Designing a nanobody against UPF0292 protein Metho_2203

Target, from Methanomethylovorans: MSKNFNTHRISGQDIILKAPMFVYRKRLELMEELLEELLCFSSEGNMILVEGKRDRASLEKLGIKGKIELVTYYPLTDICEKIAATGKEVVILTDWDRRGAILEKKIAGHLEHYGVKIKHQLRERVLSLVQKDIKDVESLYTHIQRLKQIADPGYNYNNTDDNVFI

Starting nanobody, numbered sequentially: QVQLVESGGGLVRTGGSLRLSCAASGSTGSFHHFKWYRQAPGLQREWIATIRIFFGREYASSVEGRFTGSRENEETVYLYLNNLEPEDTAVYYCEVYDPKDKKTYWGQGTQVTVSS

Structure prediction before any mutation:
């Protein structure tokens, strides 16, 4: 049986791609736009809510600065009161599996009770880009590194990615 | 006040390579897209590359495949010029937009001269 497939050399290996190269390049371009939006959001003093320390670490490796709050470390009422006092907006980036979506709705309900504005469209943008590939923010850094290896194998992301957001 | 300094220009032969750098100082913000332009004598300034915050790099068709942009950090970018031709002779400028003060800043430029 003969094979007809898109074979590309990446990091000295032949990789069989499931789609044309321009699809992966477009995915990476859209990820850049998403990360710029997240960075702008948090740099304005708005808050990113994640489940745990590994989620926060993933965002920090990507260079996302600002307030990243861990929603599993305190009673939700305490978190909501703290956020409401700032007058800032939030984005809720709990896991996007079924349990994480239930948690997102629970957190959103509490925040709305305290009059906190929630940037739902930003969460929806994240999910639209990655939900078929990963289930959480914890995996986002590694996922983006994989996309960079596929979409631009000649570019040395390791030297620039570590320095982009210091 | 933001200041930009380009460097790395010089005289090279056709087929040669150069690395240009652009260093920004005085910024308190972190949201800069750096852009590279060039201007040959008697011509309009031409956009040639955009270096985004993370990994986005865009190039004018006249230089795509020969020029490569990279970002060292929030304040410094490079432009690698490969397979240079005499028509690449120009003053190369970098530009950054500082969203904090909503102003665009330019450097004074660095001369690239490609001889046959």
């Amino acid at each position: 049986m003969s094979k007809n497939f898109n074979t590309h050399r990446i990091s000295g290996q032949d990789i069989i791609l499931k789609a044309p190269m321009f699809v992966y390049r477009k995915r990476l371009e859209l990820m850049e736009e998403l990360l710029e939006e997240l960075l702008c959001f948090s740099s304005e003093g708005n808050m990113i809510l994640v489940e745990g320390k590994r989620d926060r670490a993933s965002l920090e490796k990507l260079g996302i600065k600002g307030k990243i709050e861990l929603v599993t470390y305190y009673p939700l009422t305490d978190i909501c009161e703290k956020i409401a006092a700032t007058g800032k907006e939030v984005v809720i980036l709990t896991d996007w599996d079924r349990r994480g979506a239930i948690l997102e709705k629970k957190i959103a309900g509490h925040l709305e009770h305290y009059g906190v504005k929630i940037k739902h469209q930003l969460r929806e943008r994240v999910l639209s880009l990655v939900q078929k590939d990963i289930k959480d923010v914890e995996s986002l850094y590694t996922h983006i590194q994989r996309l960079k290896q596929i979409a631009d194998p000649g570019y040395n992301y390791n030297n620039t990615d570590d320095n982009v957001f210091i | 006040q933001v200041q930009l300094v380009e460097s790395g220009g010089g005289l090279v032969r056709t087929g040669g390579s150069l690395r240009l750098s652009c260093a920004a100082s005085g910024s308190t913000g972190s949201f800069h897209h750096f852009k590279w332009y060039r201007q040959a004598p008697g011509l309009q300034r031409e956009w040639i590359a955009t270096i985004r915050i993370f990994f986005g790099r865009e190039y004018a068709s006249s230089v795509e495949g020969r020029f490569t942009g990279s970002r060292e950090n929030e304040e410094t970018v490079y432009l690698y010029l490969n397979n240079l031709e005499p028509e690449d002779t120009a003053v190369y400028y970098c530009e950054v937009y500082d969203p904090k003060d909503k102003k665009t800043y330019w450097g004074q430029g660095t001369q690239v001269t490609v001889s046959s």

All structures and binding effects here are inferred by computation, not observed.

Step 1. How does the Phe54Thr variant bind compared with the starting baseline? Prediction: far more weakly. In CDR2, Phe54 lies against target Glu32, Leu35, Glu36, Leu39 and Phe165, and its backbone hydrogen-bonds to Glu32. With threonine, no reliable pose emerges, suggesting that a small polar side chain cannot cover this partly hydrophobic helix face.

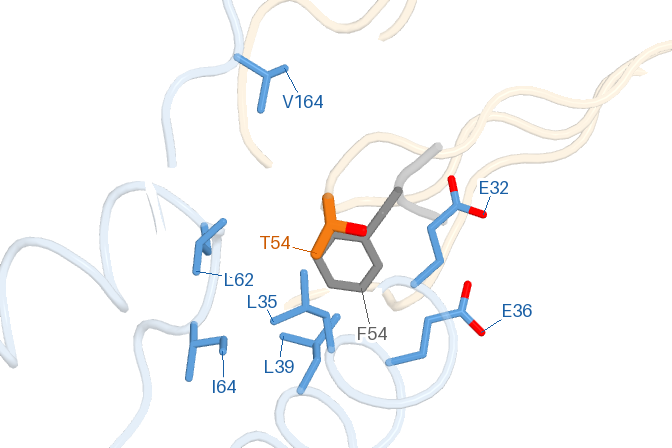
Phe54Thr near target Glu32, Leu35, Glu36 and Leu39, with the old side chain gray, the new one orange and target residues blue. These views use one predicted model apiece and draw its polar contacts as dashes; the text goes by what most predictions agree on, which may be fewer bonds.

Step 2. What does Phe31Ile do to binding? Prediction: it impairs binding severely. Phe31, in CDR1, rests on target Leu39 and Cys40. Isoleucine is also hydrophobic, yet leaves the pose uncertain, so hydrophobicity alone seems insufficient here.

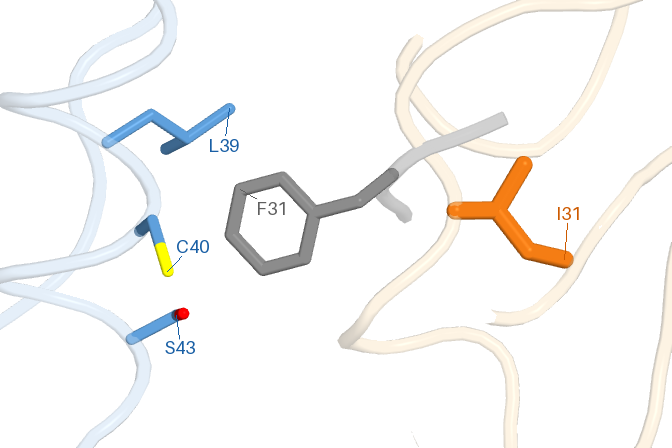
Phe31Ile beside target Leu39, Cys40 and Ser43.

Step 3. If you tried Pro99Leu, what would you anticipate? Prediction: an improvement. Pro99, in CDR3, has no lasting contact, whereas leucine reaches target Leu39 and Cys40, plausibly burying more nonpolar surface. Binder Arg52 and Lys102 gain salt bridges to target Glu32 and Glu44 respectively, although binder Phe31, Ile53 and Phe55 each give up a contact. This variant becomes the baseline.

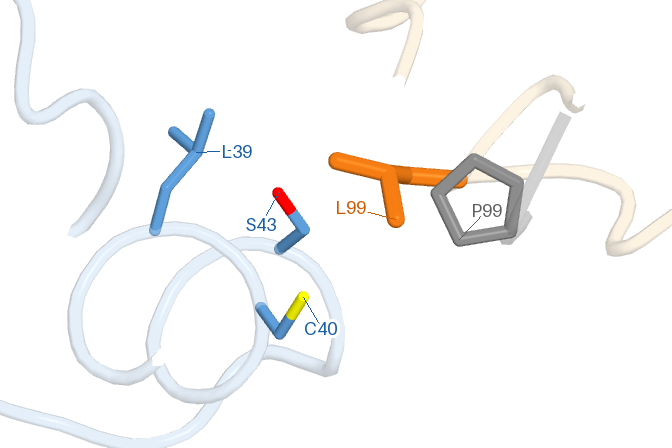
Pro99Leu near target Leu39, Cys40 and Ser43, with the old binder overlaid on the new pose.

Step 4. How does the Phe55Met variant compare with the baseline? Prediction: it binds far more weakly. Phe55, in CDR2, nestles among target Leu28, Glu32, Leu35, Ile144 and Lys148, with a backbone hydrogen bond to Glu32. Methionine yields no dependable pose; its flexible chain probably fills this site less well than a rigid ring.

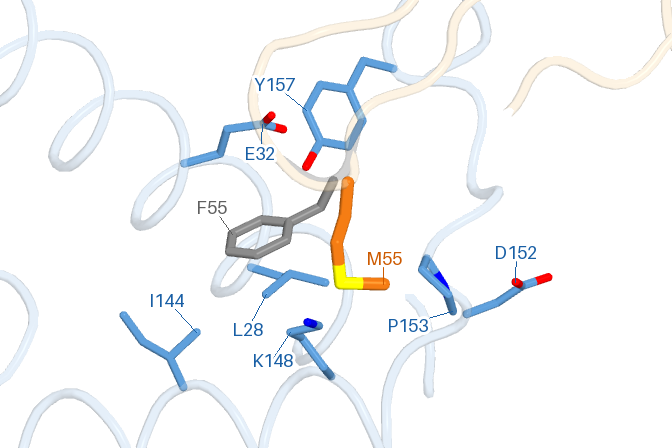
Phe55Met overlaid on the earlier pose, near target Leu28, Glu32, Ile144 and Lys148.

Step 5. What does His33Tyr/Arg52Lys/Lys100Leu do to binding? Prediction: it enhances binding. In CDR1, Tyr33 keeps histidine's hydrogen bond and packing with target Glu36. In CDR2, Lys52 still touches target Glu32 but lacks arginine's salt bridges to Glu32 and Glu36. Neither residue at CDR3 position 100 makes steady contact. The pose moves, restoring the contacts lost in step 3 while separating binder Leu99 from target Leu39 and binder Lys102 from target Glu44. No single mutation can be credited, and all three enter the baseline.

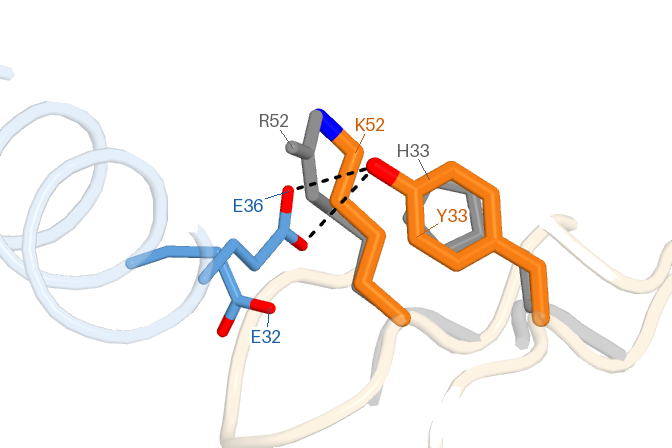
Arg52Lys and His33Tyr near target Glu32 and Glu36, with the old binder overlaid on the new pose.

Step 6. What would you expect from Lys52Gln? Prediction: a decline. Both side chains lie against target Glu32, so the contacts do not explain the difference. A positive charge may suit this acidic surface even without a salt bridge.

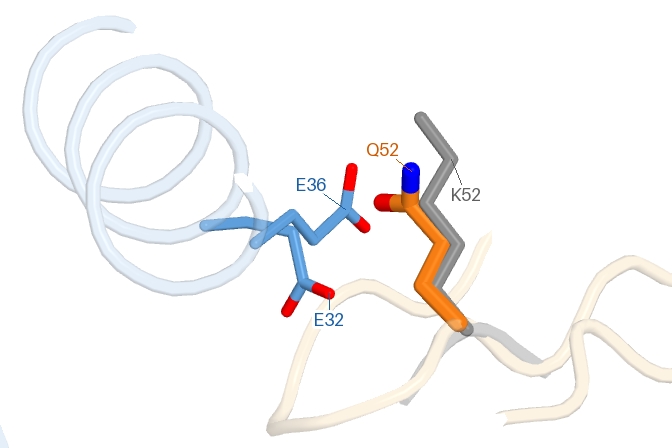
Lys52Gln beside target Glu32 and Glu36.

Step 7. How does the Gly56Arg variant bind relative to the baseline? Prediction: much more weakly. Gly56, in CDR2, hydrogen-bonds to target Glu32 through its backbone. Arginine keeps that bond and adds packing on target Glu29 and Glu32, but the pose shifts. Despite the complementary charge, the loop may need glycine's compactness or backbone freedom.

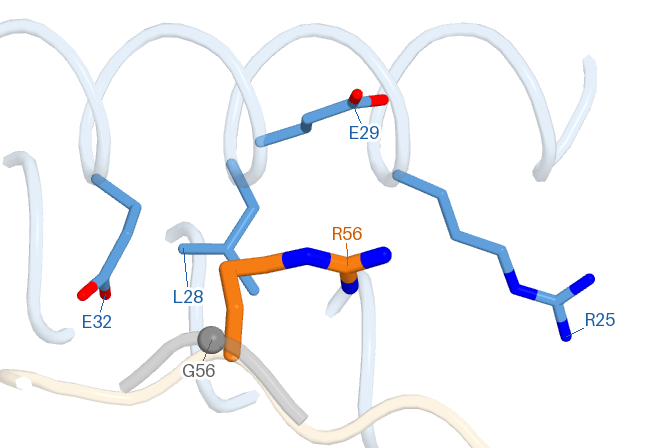
Gly56Arg near target Arg25, Leu28, Glu29 and Glu32.

Step 8. What effect does Phe31Val/Ile53Tyr have? Prediction: it strengthens binding. Val31 preserves the contacts with target Leu39 and Cys40. In CDR2, Tyr53 stays on target Leu39 but loses isoleucine's packing on Glu36 and backbone bond to Glu32. As the binder resettles, its Leu100 reaches target Glu44, while its Phe54 loses the backbone bond to Glu32 and its Phe55 leaves target Met31. The pair may improve the overall fit, and both mutations are carried forward.

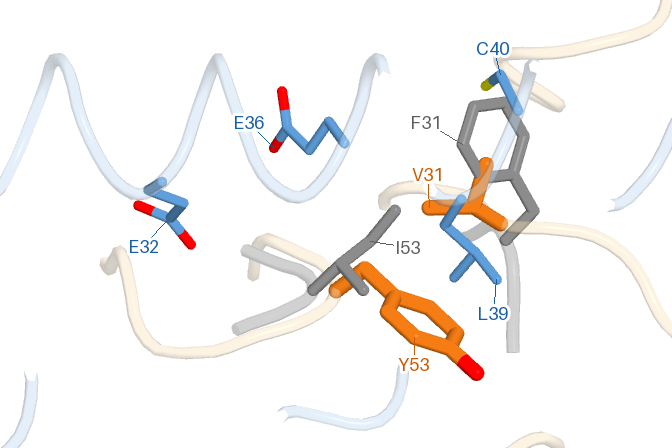
Phe31Val/Ile53Tyr near target Glu32, Glu36, Leu39 and Cys40.

Step 9. If you tried Val31Phe, what would you anticipate? Prediction: a steep decline. The ring adds target Glu36 to valine's Leu39 and Cys40 contacts, and binder Phe54 regains its backbone bond, but binder Leu100 loses target Glu44. Since only position 31 changes, valine is favored alongside Tyr53, perhaps because its smaller size lets CDR3 settle against the target.

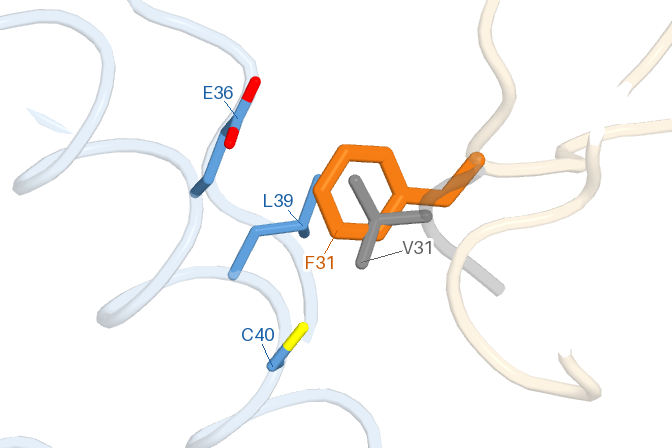
Val31Phe beside target Glu36, Leu39 and Cys40.

Step 10. How does the Ser30Asn/Val31Leu/Tyr53Pro variant compare with the baseline? Prediction: it binds far more weakly. In CDR1, Asn30 hydrogen-bonds to target Ser43, where serine had no stable contact. Leu31 only grazes target Leu39 and misses Cys40, while Pro53 adds target Glu36 to tyrosine's Leu39 contact. In the altered pose, binder Phe55 regains target Met31, binder Leu99 trades target Glu36 for Leu39 and Cys40, and binder Leu100 loses Cys40 and Glu44. The lost packing may outweigh the gains, but no mutation can be singled out.

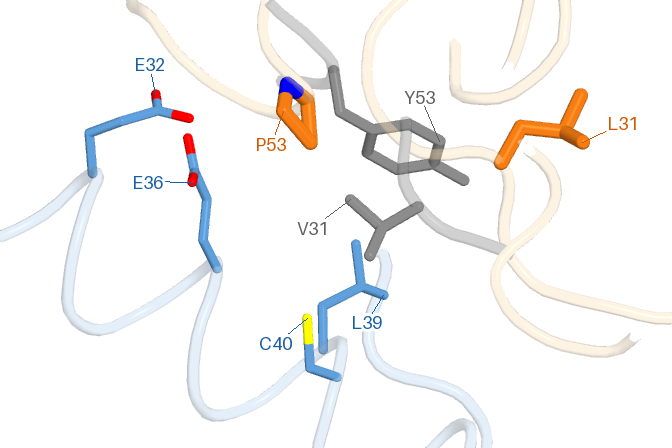
Tyr53Pro and Val31Leu near target Glu32, Glu36, Leu39 and Cys40.

Step 11. What does Thr28Val do to binding? Prediction: it enhances binding. Neither residue at this CDR1 position touches the target consistently, but the pose adjusts and binder Val31 gains target Glu36. Replacing a hydroxyl with a methyl may act indirectly, through loop shape. Val28 joins the baseline.

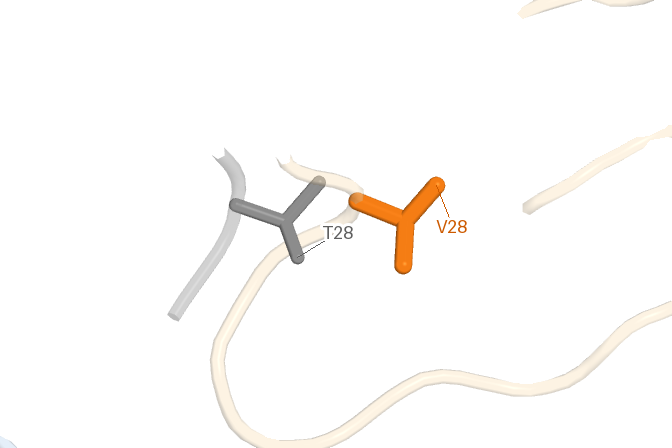
Thr28Val, with no target residue close enough to draw.

Step 12. What would you expect from Leu100Ala? Prediction: a decline. Leu100 leans on target Cys40 and Glu44. Alanine holds neither contact and the pose changes, suggesting that this position needs a longer side chain.

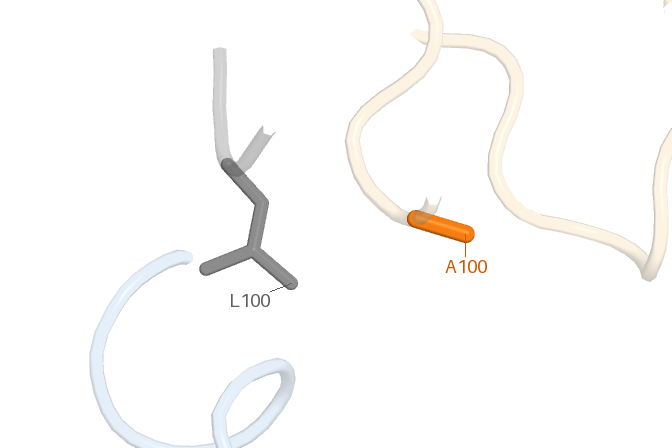
Leu100Ala, with the old binder overlaid on the new pose and no target residue close enough to draw.

Step 13. How does the Phe54Gly variant bind relative to the baseline? Prediction: much more weakly. Glycine removes the ring that spans target Glu32, Leu35, Glu36 and Leu39, and no credible pose is found. As in step 1, that ring appears to be an anchor.

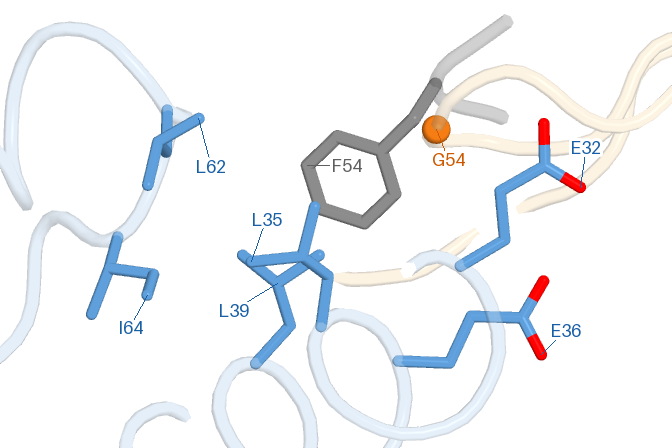
Phe54Gly near target Glu32, Leu35, Glu36 and Leu39.

Step 14. What effect does Phe54Thr/Leu100Val have? Prediction: it impairs binding severely. Thr54 keeps only target Leu35 of the ring's partners and picks up Phe165, while Val100 retains target Cys40 but not Glu44. The binder moves and its Lys52 forms a salt bridge with target Glu32, but its Val31 and Leu99 leave target Glu36 and its Phe55 loses the backbone bond to Glu32. Given step 1, Thr54 could account for the drop, leaving valine's share unknown.

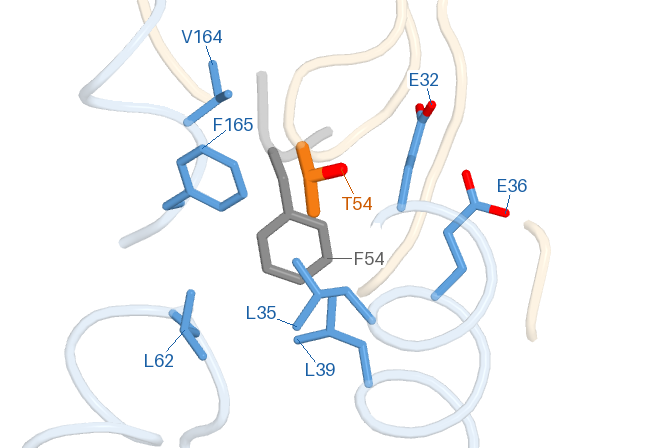
Phe54Thr near target Glu32, Leu35, Glu36, Leu39 and Phe165.

Step 15. If you tried Leu99Pro, what would you anticipate? Prediction: a sharp decline. Leu99 now rests on target Glu36. Proline makes no lasting contact, the pose shifts, and binder Leu100 loses target Cys40. Echoing step 3, leucine seems both to supply packing and to help position CDR3.

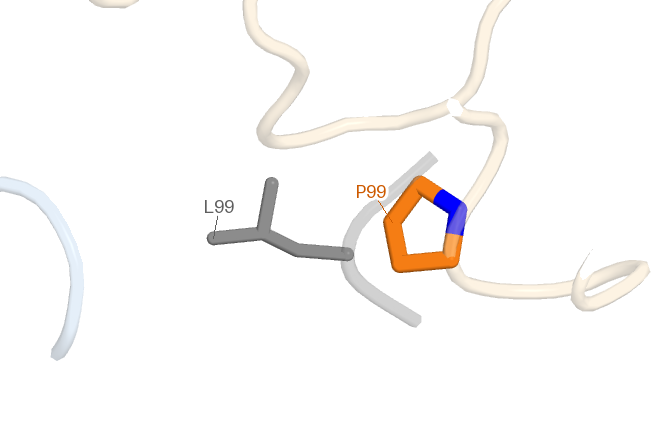
Leu99Pro, with the old binder overlaid on the new pose and no target residue close enough to draw.

Step 16. How does the Val31Leu/Gly56Thr variant compare with the baseline? Prediction: it binds more weakly. Leu31 keeps target Glu36 and Leu39 but loses Cys40. Thr56 retains the backbone bond to target Glu32 and adds another hydrogen bond to it. The binder repositions, pulling its Leu99 off target Glu36 and its Leu100 off target Glu44. That lost packing may outweigh the new bond, though either mutation could be responsible.

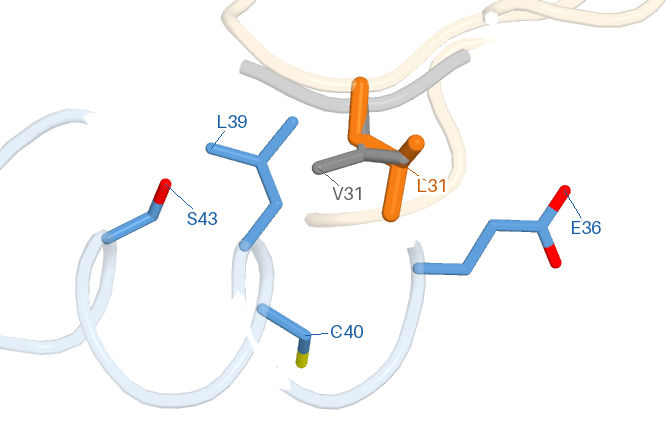
Val31Leu beside target Glu36, Leu39, Cys40 and Ser43.

The best design is the baseline from step 11, Thr28Val/Phe31Val/His33Tyr/Arg52Lys/Ile53Tyr/Pro99Leu/Lys100Leu. It has a confidently modelled interface and is predicted to bind far better than the starting nanobody.

Final sequence: QVQLVESGGGLVRTGGSLRLSCAASGSVGSVHYFKWYRQAPGLQREWIATIKYFFGREYASSVEGRFTGSRENEETVYLYLNNLEPEDTAVYYCEVYDLLDKKTYWGQGTQVTVSS

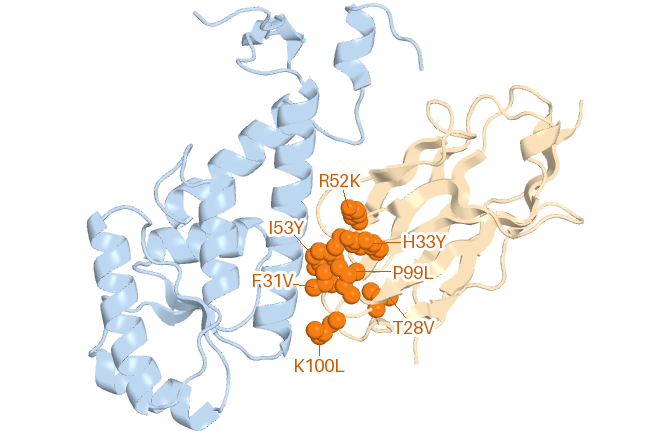
The final complex, with the target pale blue, the binder pale orange and side chains that differ from the start as orange spheres.

What does this target want from a binder? The predictions favor nonpolar packing along the target helix from Leu28 to Glu44. Aromatic rings at binder positions 54 and 55 appear to carry the interface, with Phe55 also reaching target Ile144 and Lys148. Leucines at binder positions 99 and 100 cover target Glu36, Cys40 and Glu44. Small, branched Val31 is preferred in the company of Tyr53, and Val28 seems to help indirectly.

Around that core, the predictions favor a positive charge at binder position 52 and glycine at 56. Binder Tyr33 hydrogen-bonds to target Glu36, and binder Tyr53 and framework Glu74 meet target Lys65 through a hydrogen bond and a salt bridge, though these bonds are not tested individually. The predictions argue against removing either anchoring ring, shortening the CDR3 leucines, enlarging Val31 or Gly56, or buying a new polar contact at the cost of existing packing.